A tryptophan in a helix of N-glycosidase YbiA, from Pseudomonadota, is the most distinctive residue of the site addressed here by an 80-residue minibinder. All structures are modelled complexes of target and binder, and all binding outcomes are predicted from them, not measured.

Target sequence: MDTIYFYDPRRGEFCFLSNLHPRPLVFAGTEYDTPEHAFQVEKALSPRMKNWLKQAPTPELAAVAGDALTEEETVPDWANICVEVMSSIVRAKFDGAEDLKQCLLATGDRKLAECSPIDGEVARFWGEYQGQGENRLGKILMALRAAYRSEK

Starting binder sequence: NRDEAILARAADLVVSDPEERKEAKRLARRFAKALRRRRVPNDAKAAFFAMSPPMDELGATPEERERIYRKIEALVEELR

This is the structural model for those sequences.
């Protein structure tokens, strides 16, 4: 199977697939520096925490802040809705960027997988570690690619 | 944990309300734990932490917050 593995958000032909790639997007009427910012803002329950996360100077710090949220600071039932939220954000990223949409379509029929250099529950949920994982981000990207191909 | 100690010291120097200071220190601990897996410049870490809700009571406008965060960065550098 011909697979595109991506991880580094800033270097390489496929860095645009990363949620941390520094390309602004509009999601639900709000501009975010990266999809990672949007995702972490959606995760936070209170407006004050959302505003803090939105202002993260890097997507890595947005992720750190999101990891630091307590259960009480997190949207209820987040584990069950986070994949749908990510799917909506990723759609918004590419809908608003024709050049990125064309890059996504250019990946053809190849499998897309985020490959973390470090193993973990989160790494295997959204992507893969050494070929093993649920690859949920890759599945979202591949489904979006297929949807774009069929749209008229 | 060096990041935790630095951020906790910033909370001690900046946050006057005891309950907000405790909250800021709890956040500092969780934030520092999350940071262990990432490479982030110390200025960016401290500046971003200074904008967090437990710390944010000190700034009313973006300009005031910017001045506060620069003071925190300077103090963090002095403690290194």
């Amino acid at each position: 199977m011909d697979t595109i593995y991506f991880y580094d958000p800033r270097r390489g032909e496929f860095c645009f697939l990363s949620n941390l790639h520094p390309r602004p997007l509009v999601f639900a009427g709000t501009e975010y520096d990266t999809p990672e910012h949007a995702f972490q803002v959606e995760k936070a329950l209170s407006p004050r925490m959302k505003n803090w996360l939105k202002q993260a100077p890097t997507p890595e710090l947005a992720a750190v802040a999101g990891d630091a949220l307590t259960e009480e600071e997190t949207v209820p039932d987040w584990a069950n809705i986070c994949v749908e939220v990510m799917s909506s954000i990723v759609r918004a990223k590419f809908d608003g960027a024709e050049d990125l949409k064309q890059c996504l379509l250019a990946t053809g029929d190849r499998k897309l997988a985020e490959c973390s250099p470090i193993d973990g529950e989160v790494a295997r949920f959204w992507g893969e570690y050494q070929g093993q994982g649920e690859n949920r981000l890759g599945k979202i990207l591949m489904a979006l690619r297929a949807a774009y191909r069929s749209e008229k | 944990n060096r990041d935790e100690a630095i951020l906790a010291r910033a909370a001690d120097l900046v946050v006057s309300d005891p309950e907000e200071r405790k909250e800021a220190k709890r956040l500092a601990r969780r934030f520092a734990k999350a940071l262990r897996r990432r490479r982030v410049p110390n200025d960016a870490k401290a500046a971003f932490f200074a904008m967090s809700p437990p710390m944010d009571e000190l700034g009313a406008t973006p300009e005031e917050r910017e001045r506060i965060y620069r003071k925190i960065e300077a103090l963090v550098e002095e403690l290194r």

The tryptophan, W52, forms a nonpolar patch with target P57, L61, V64 and A65, bordered by the charged R48, D67 and E73. The starting binder covers the patch chiefly with L27, F31, A34 and L35 of helix 2 and F48 and P53 of helix 3, while arginines of helix 2 pair with the two acids. Every substitution below is in the binder.

The first candidate, P53V in helix 3, is far inferior to the starting design by the score. The proline lies against target R48, M49 and W52, with a backbone hydrogen bond to R48, whereas the valine variant cannot be placed reliably. The ring may set a local backbone shape that suits this edge of the site.

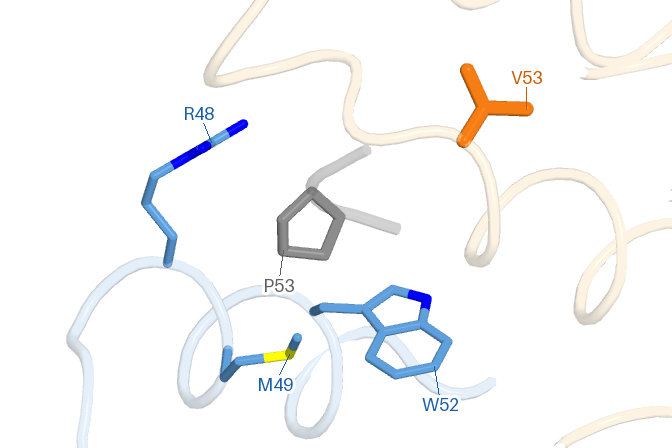
P53V, laid onto the earlier pose, with the old side chain in gray, the new one in orange and target R48, M49 and W52 in blue. These views use one predicted model apiece and draw its polar contacts as dashes; the text goes by what most predictions agree on, which may be fewer bonds.

With M51I in helix 3, predicted binding is much stronger. The methionine rests on target Q55, while the isoleucine has no stable contact, and the binder shifts. In the new pose, binder F49 takes over from F48, hydrogen bonding through the backbone to target W52 and lying against W52, A56, P57, L61 and A65. The benefit probably comes from this reseating. M51I is carried forward.

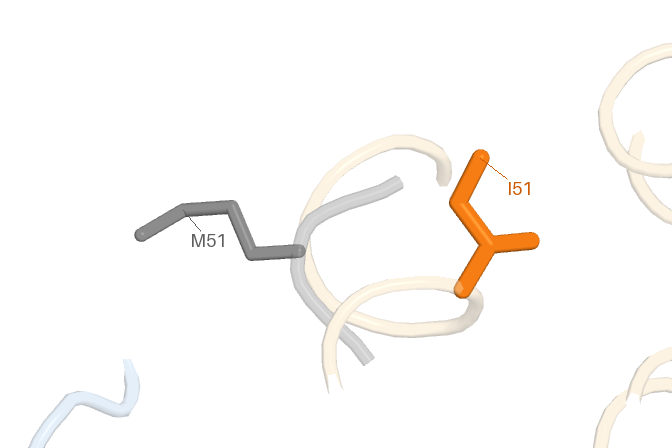
M51I, with the old binder laid onto the new pose.

Combining L27I and A34G in helix 2 gives a candidate that greatly underperforms the best design so far in silico. Binder L27 and A34 sit against target W52 and V64 respectively, and their replacements only graze the surface in a shifted pose. Glycine removes a methyl group and tends to destabilize helices, although either substitution could be responsible.

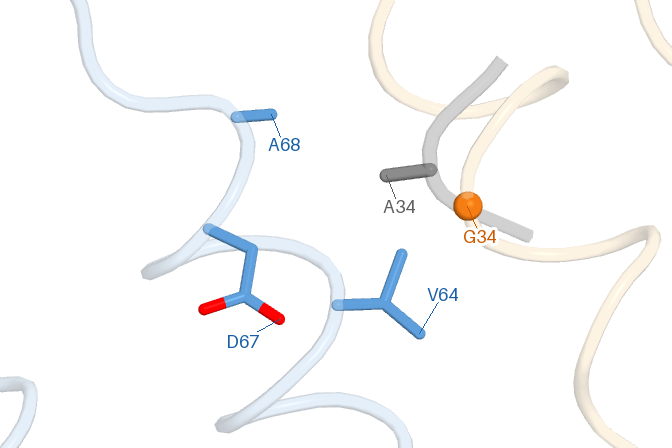
A34G beside target V64, D67 and A68.

L13F in helix 1, together with the reversion I51M, makes the modelled interaction weaker. Position 13 has no lasting contact with either side chain. The methionine returns to target Q55, and the pose moves, taking binder K45 off target P57 and binder A46 off target L61. This agrees with the earlier advantage of isoleucine, though L13F may contribute.

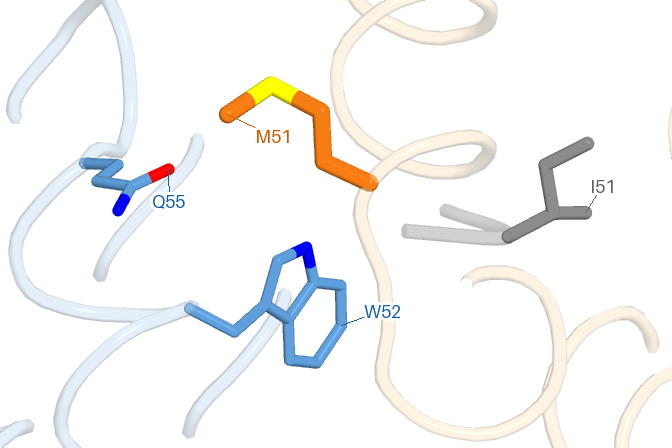
I51M near target W52 and Q55, with the old binder laid onto the new pose.

The helix 3 pair A46V and F49R is far inferior by the score. Binder A46 touches target L61 and binder F49 spans the nonpolar patch, but the variant has no dependable pose. Exchanging an aromatic ring for a charge in such surroundings is a likely cause, and the bulkier valine may add to it.

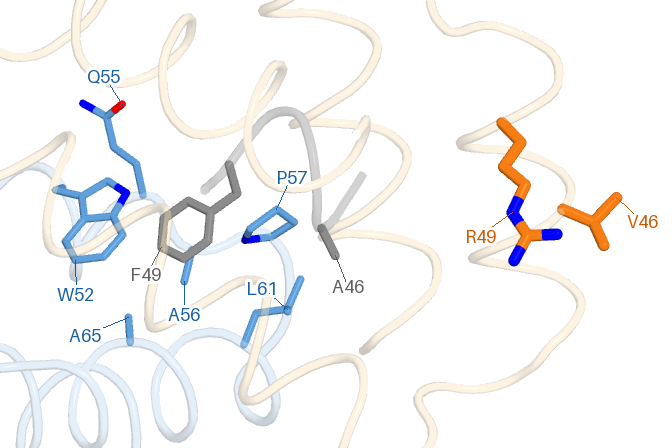
F49R and A46V, laid onto the earlier pose, with target W52, Q55, A56, P57, L61 and A65.

With A34V in helix 2, predicted binding is much weaker. Alanine meets only target V64, whereas valine also reaches D67 and A68. However, the pose shifts and binder F31 leaves target W52. The branched side chain seems to act as a wedge where the helices approach closely, adding contacts at its neighbours' expense.

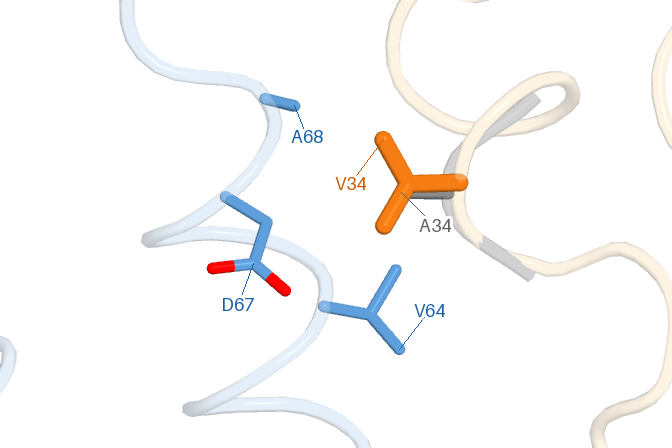
A34V with target V64, D67 and A68.

R38H in helix 2 and V40Y in the following loop leave predicted binding about the same. Histidine keeps the arginine's packing against target A63, V64 and D67, exchanging the salt bridge to D67 for a hydrogen bond. Tyrosine lies on target E60 and L61 instead of V64. Binder R37 gains a salt bridge to D67, which may compensate. Neither substitution is kept.

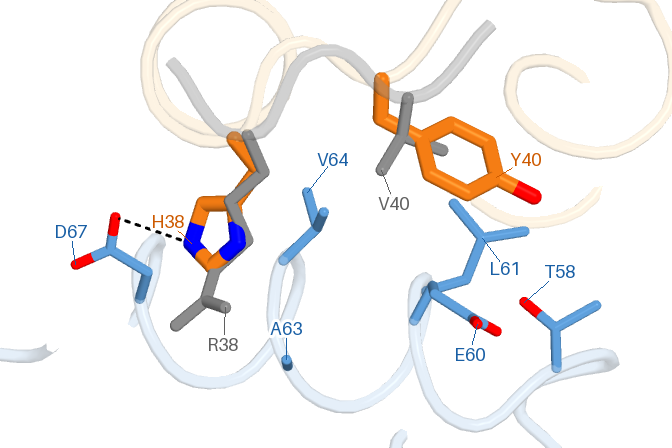
R38H and V40Y with target T58, E60, L61, A63, V64 and D67.

When F31A in helix 2 is joined by P53A, the modelled interaction gets much weaker. The phenylalanine spans target W52, L61, V64 and A65, while alanine only brushes V64 and A68. Position 53 stays on target W52 but loses its backbone hydrogen bond to R48. Uncovering the patch is plausibly costly, but that effect cannot be separated from the loss of the proline.

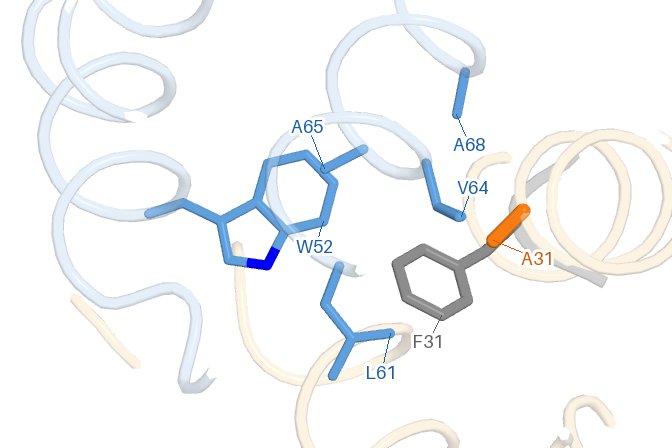
F31A with target W52, L61, V64, A65 and A68.

The single substitution R38F in helix 2 underperforms in silico. The ring contacts target L20, E60, A63 and V64 in a shifted pose but cannot replace the arginine's salt bridge to D67. Taken with the histidine candidate, this suggests that position 38 benefits from combining packing with a polar interaction.

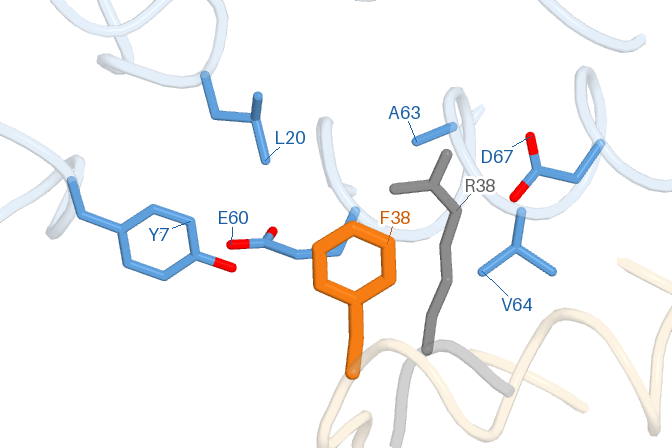
R38F among target Y7, L20, E60, A63, V64 and D67.

R26A, also in helix 2, is far inferior by the score. The arginine has no persistent contact with the target, yet the alanine variant cannot be placed reliably. The contacts do not explain this result; an effect on the binder's own fold or overall charge is possible.

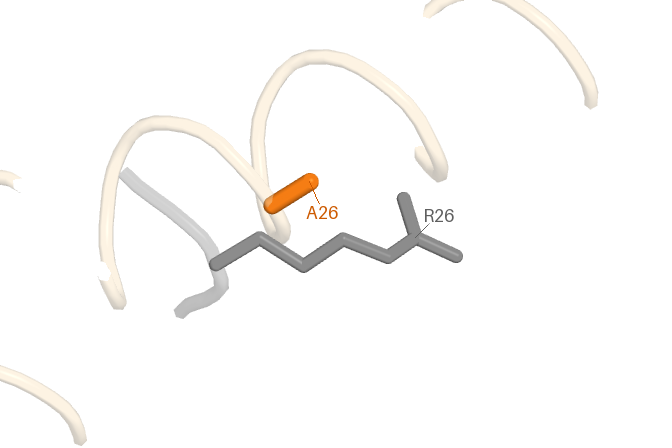
R26A, with no target residue near enough to be drawn.

A candidate carrying L27K and L35Y in helix 2 performs about as well in silico as the best design so far. Position 27 trades its contact with target W52 for one with A68 and a salt bridge to E73, while binder R30 loses its own bridge to that acid. Tyrosine keeps the leucine's contact with target V64 and adds L61, which binder F31 gives up. Contacts seem largely to change hands, and neither substitution is retained.

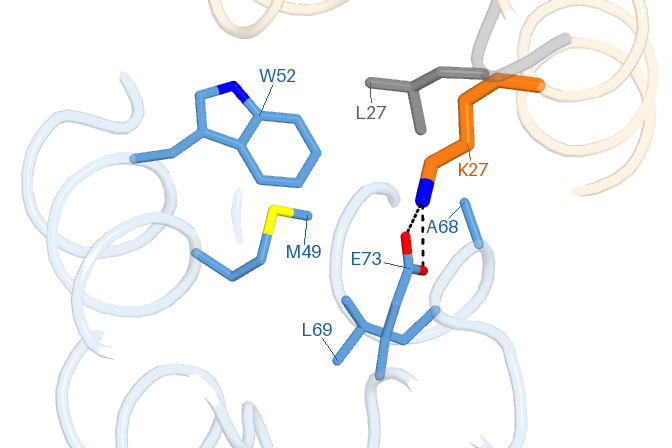
L27K with target M49, W52, A68, L69 and E73.

For L35F in helix 2 with P53Y in helix 3, predicted binding is weaker. Both residues keep their predecessors' contacts, the phenylalanine adding target L61 and the tyrosine adding packing against R48 and M49, while binder F31 loses L61. These changes do not clearly account for the result, although it fits a preference for the proline's backbone shape.

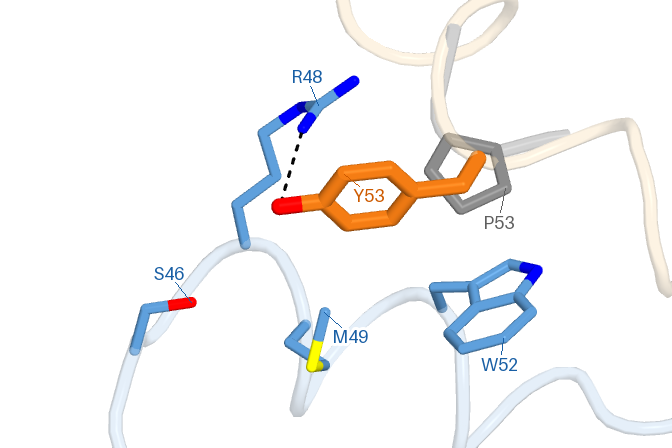
P53Y with target S46, R48, M49 and W52.

Pairing R30P in helix 2 with A46K in helix 3 makes the modelled interaction much weaker. Binder R30 lies against target A68 and T70, hydrogen bonds to the A68 backbone and pairs with E73, while binder A46 touches target L61. No trustworthy pose emerges for the variant. Proline may disrupt the middle of helix 2, and lysine brings bulk and charge to a nonpolar contact, so either could be at fault.

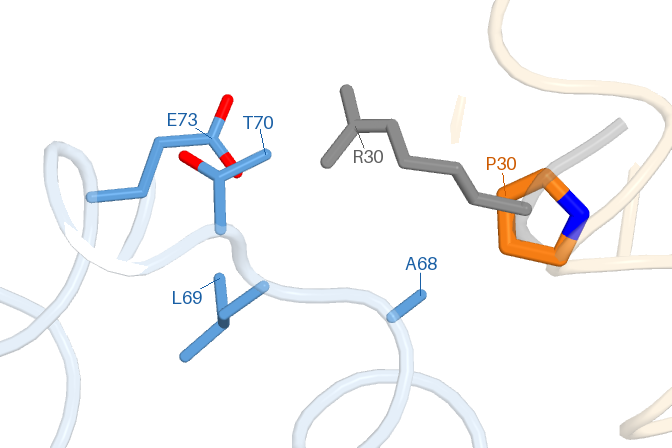
R30P, laid onto the earlier pose, with target A68, L69, T70 and E73.

L27F in helix 2 is inferior by the score. The ring keeps the leucine's contact with target W52 and adds M49, but the binder shifts. Binder R38 loses its packing against target A63 and D67, and binder F48 returns to target W52, as in the starting design. The larger side chain may partly undo the reseating that came with M51I.

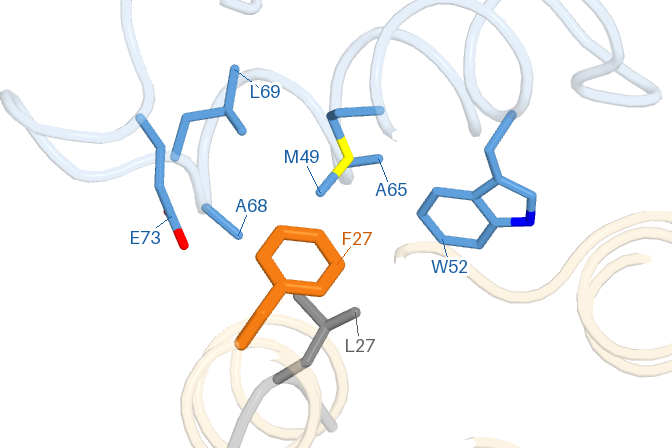
L27F with target M49, W52, A65, A68, L69 and E73.

With E57T in helix 3, the candidate greatly underperforms in silico. The glutamate lies against target R48 and forms a salt bridge with it, whereas the short, uncharged threonine makes no lasting contact. The pose shifts, and binder F31 and A46 both leave target L61. This peripheral charge pair probably helps hold the binder in register over the patch.

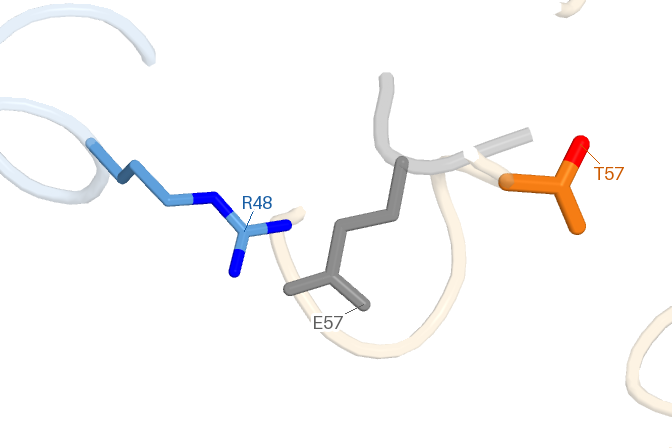
E57T beside target R48.

E20L in helix 2, combined with N42L in the loop before helix 3, outperforms the best design so far in silico. Neither position touches the target consistently, before or after. Elsewhere, binder A34 gains a contact with target D67, and binder P53 loses its backbone hydrogen bond to target R48. The contacts offer no clear explanation, and either leucine might act through the binder's own structure. Both substitutions are carried forward.

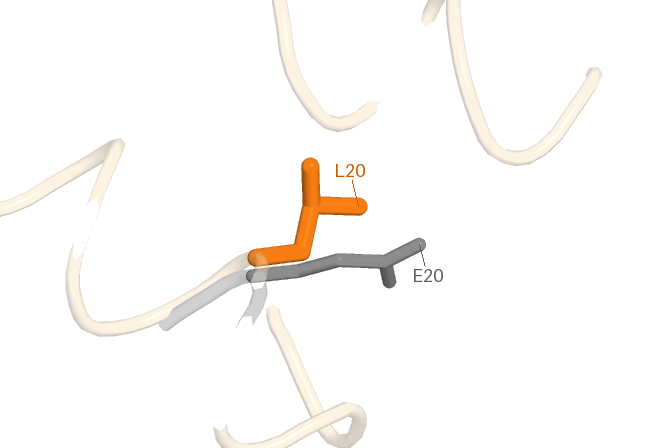
E20L, with no target residue near enough to be drawn.

R37E in helix 2 and K45P in helix 3 produce no appreciable change in predicted binding. The arginine has no stable contact, and the glutamate puts a like charge near target D67. The lysine rests on target P57, which the proline only grazes. Both positions seem peripheral enough to tolerate these substitutions, and neither is kept.

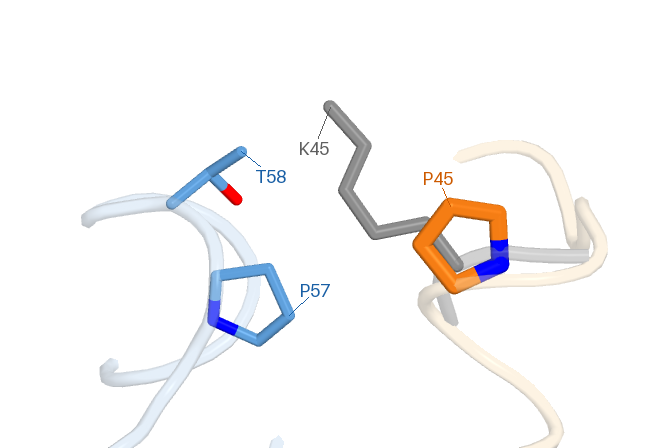
K45P, from the candidate that also carries R37E, with target P57 and T58.

On its own, K45P is about level with the best design so far by the score. The contact with target P57 again fades to a light touch. Proline is often tolerated near the start of a helix, which may apply here, and the similar outcomes suggest that R37E has little effect either. The lysine stays.

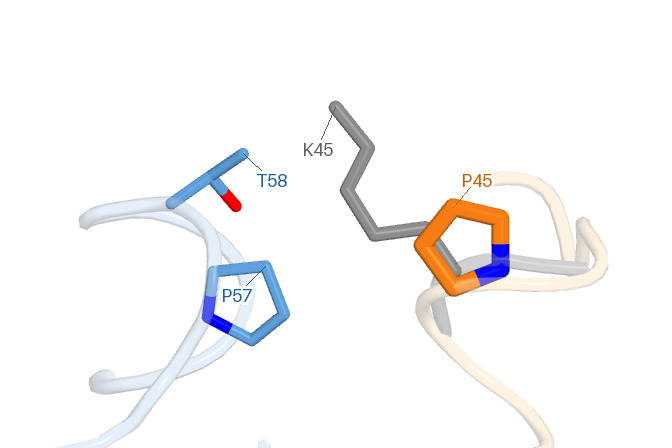
K45P alone, with target P57 and T58.

With R30T in helix 2 and R39F in the adjoining loop, the modelled interaction is essentially unchanged. Threonine preserves the packing against target A68 and the hydrogen bond to its backbone, but gives up T70 and the salt bridge to E73. Phenylalanine meets target I118 as the arginine does. The E73 bridge thus appears dispensable, unless R39F offsets its loss. Neither substitution is adopted.

The best design overall carries E20L, N42L and M51I. It is far superior to the starting design by the score, and its interface is predicted with confidence.

Final binder sequence: NRDEAILARAADLVVSDPELRKEAKRLARRFAKALRRRRVPLDAKAAFFAISPPMDELGATPEERERIYRKIEALVEELR

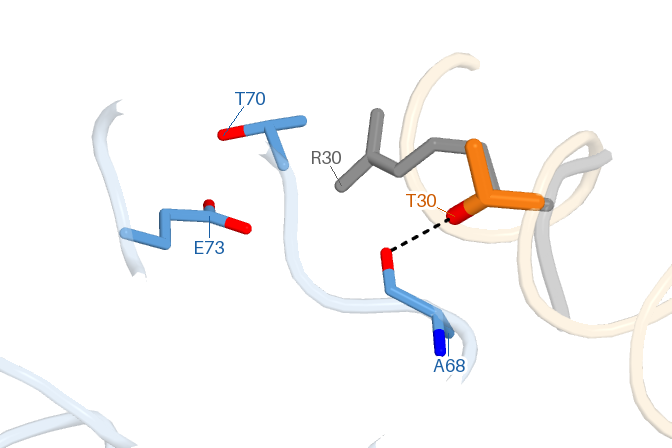
R30T with target A68, T70 and E73.



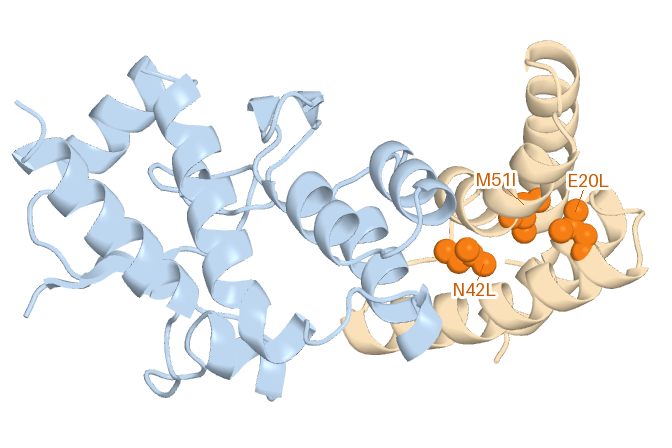
The whole final complex, with the target in pale blue, the binder in pale orange and the side chains that differ from the start as orange spheres.

Against this target, the predictions favor a binder that covers the nonpolar patch of W52, P57, L61, V64 and A65 with aromatic rings at binder positions 31 and 49, supported by L27, L35 and A46. Fit appears to matter more than bulk: alanine is preferred to valine at 34, and leucine to phenylalanine at 27. Proline at 53 and isoleucine at 51 are also favored, probably because they help seat helix 3, and the leucines at 20 and 42 help as a pair without contacting the target.

At the rim, the predictions favor glutamate at binder position 57 opposite target R48, and a side chain at 38 that both packs and makes a polar contact with target D67. Both residues tolerated at 30 hydrogen bond to the backbone of target A68. Binder R26 is worth keeping despite its lack of contacts, whereas positions 37, 39, 40 and 45 accept the changes tried. Judging from paired substitutions, it is prudent to avoid charges facing the patch at 46 or 49, a small residue at 31, and glycine or proline in the middle of helix 2.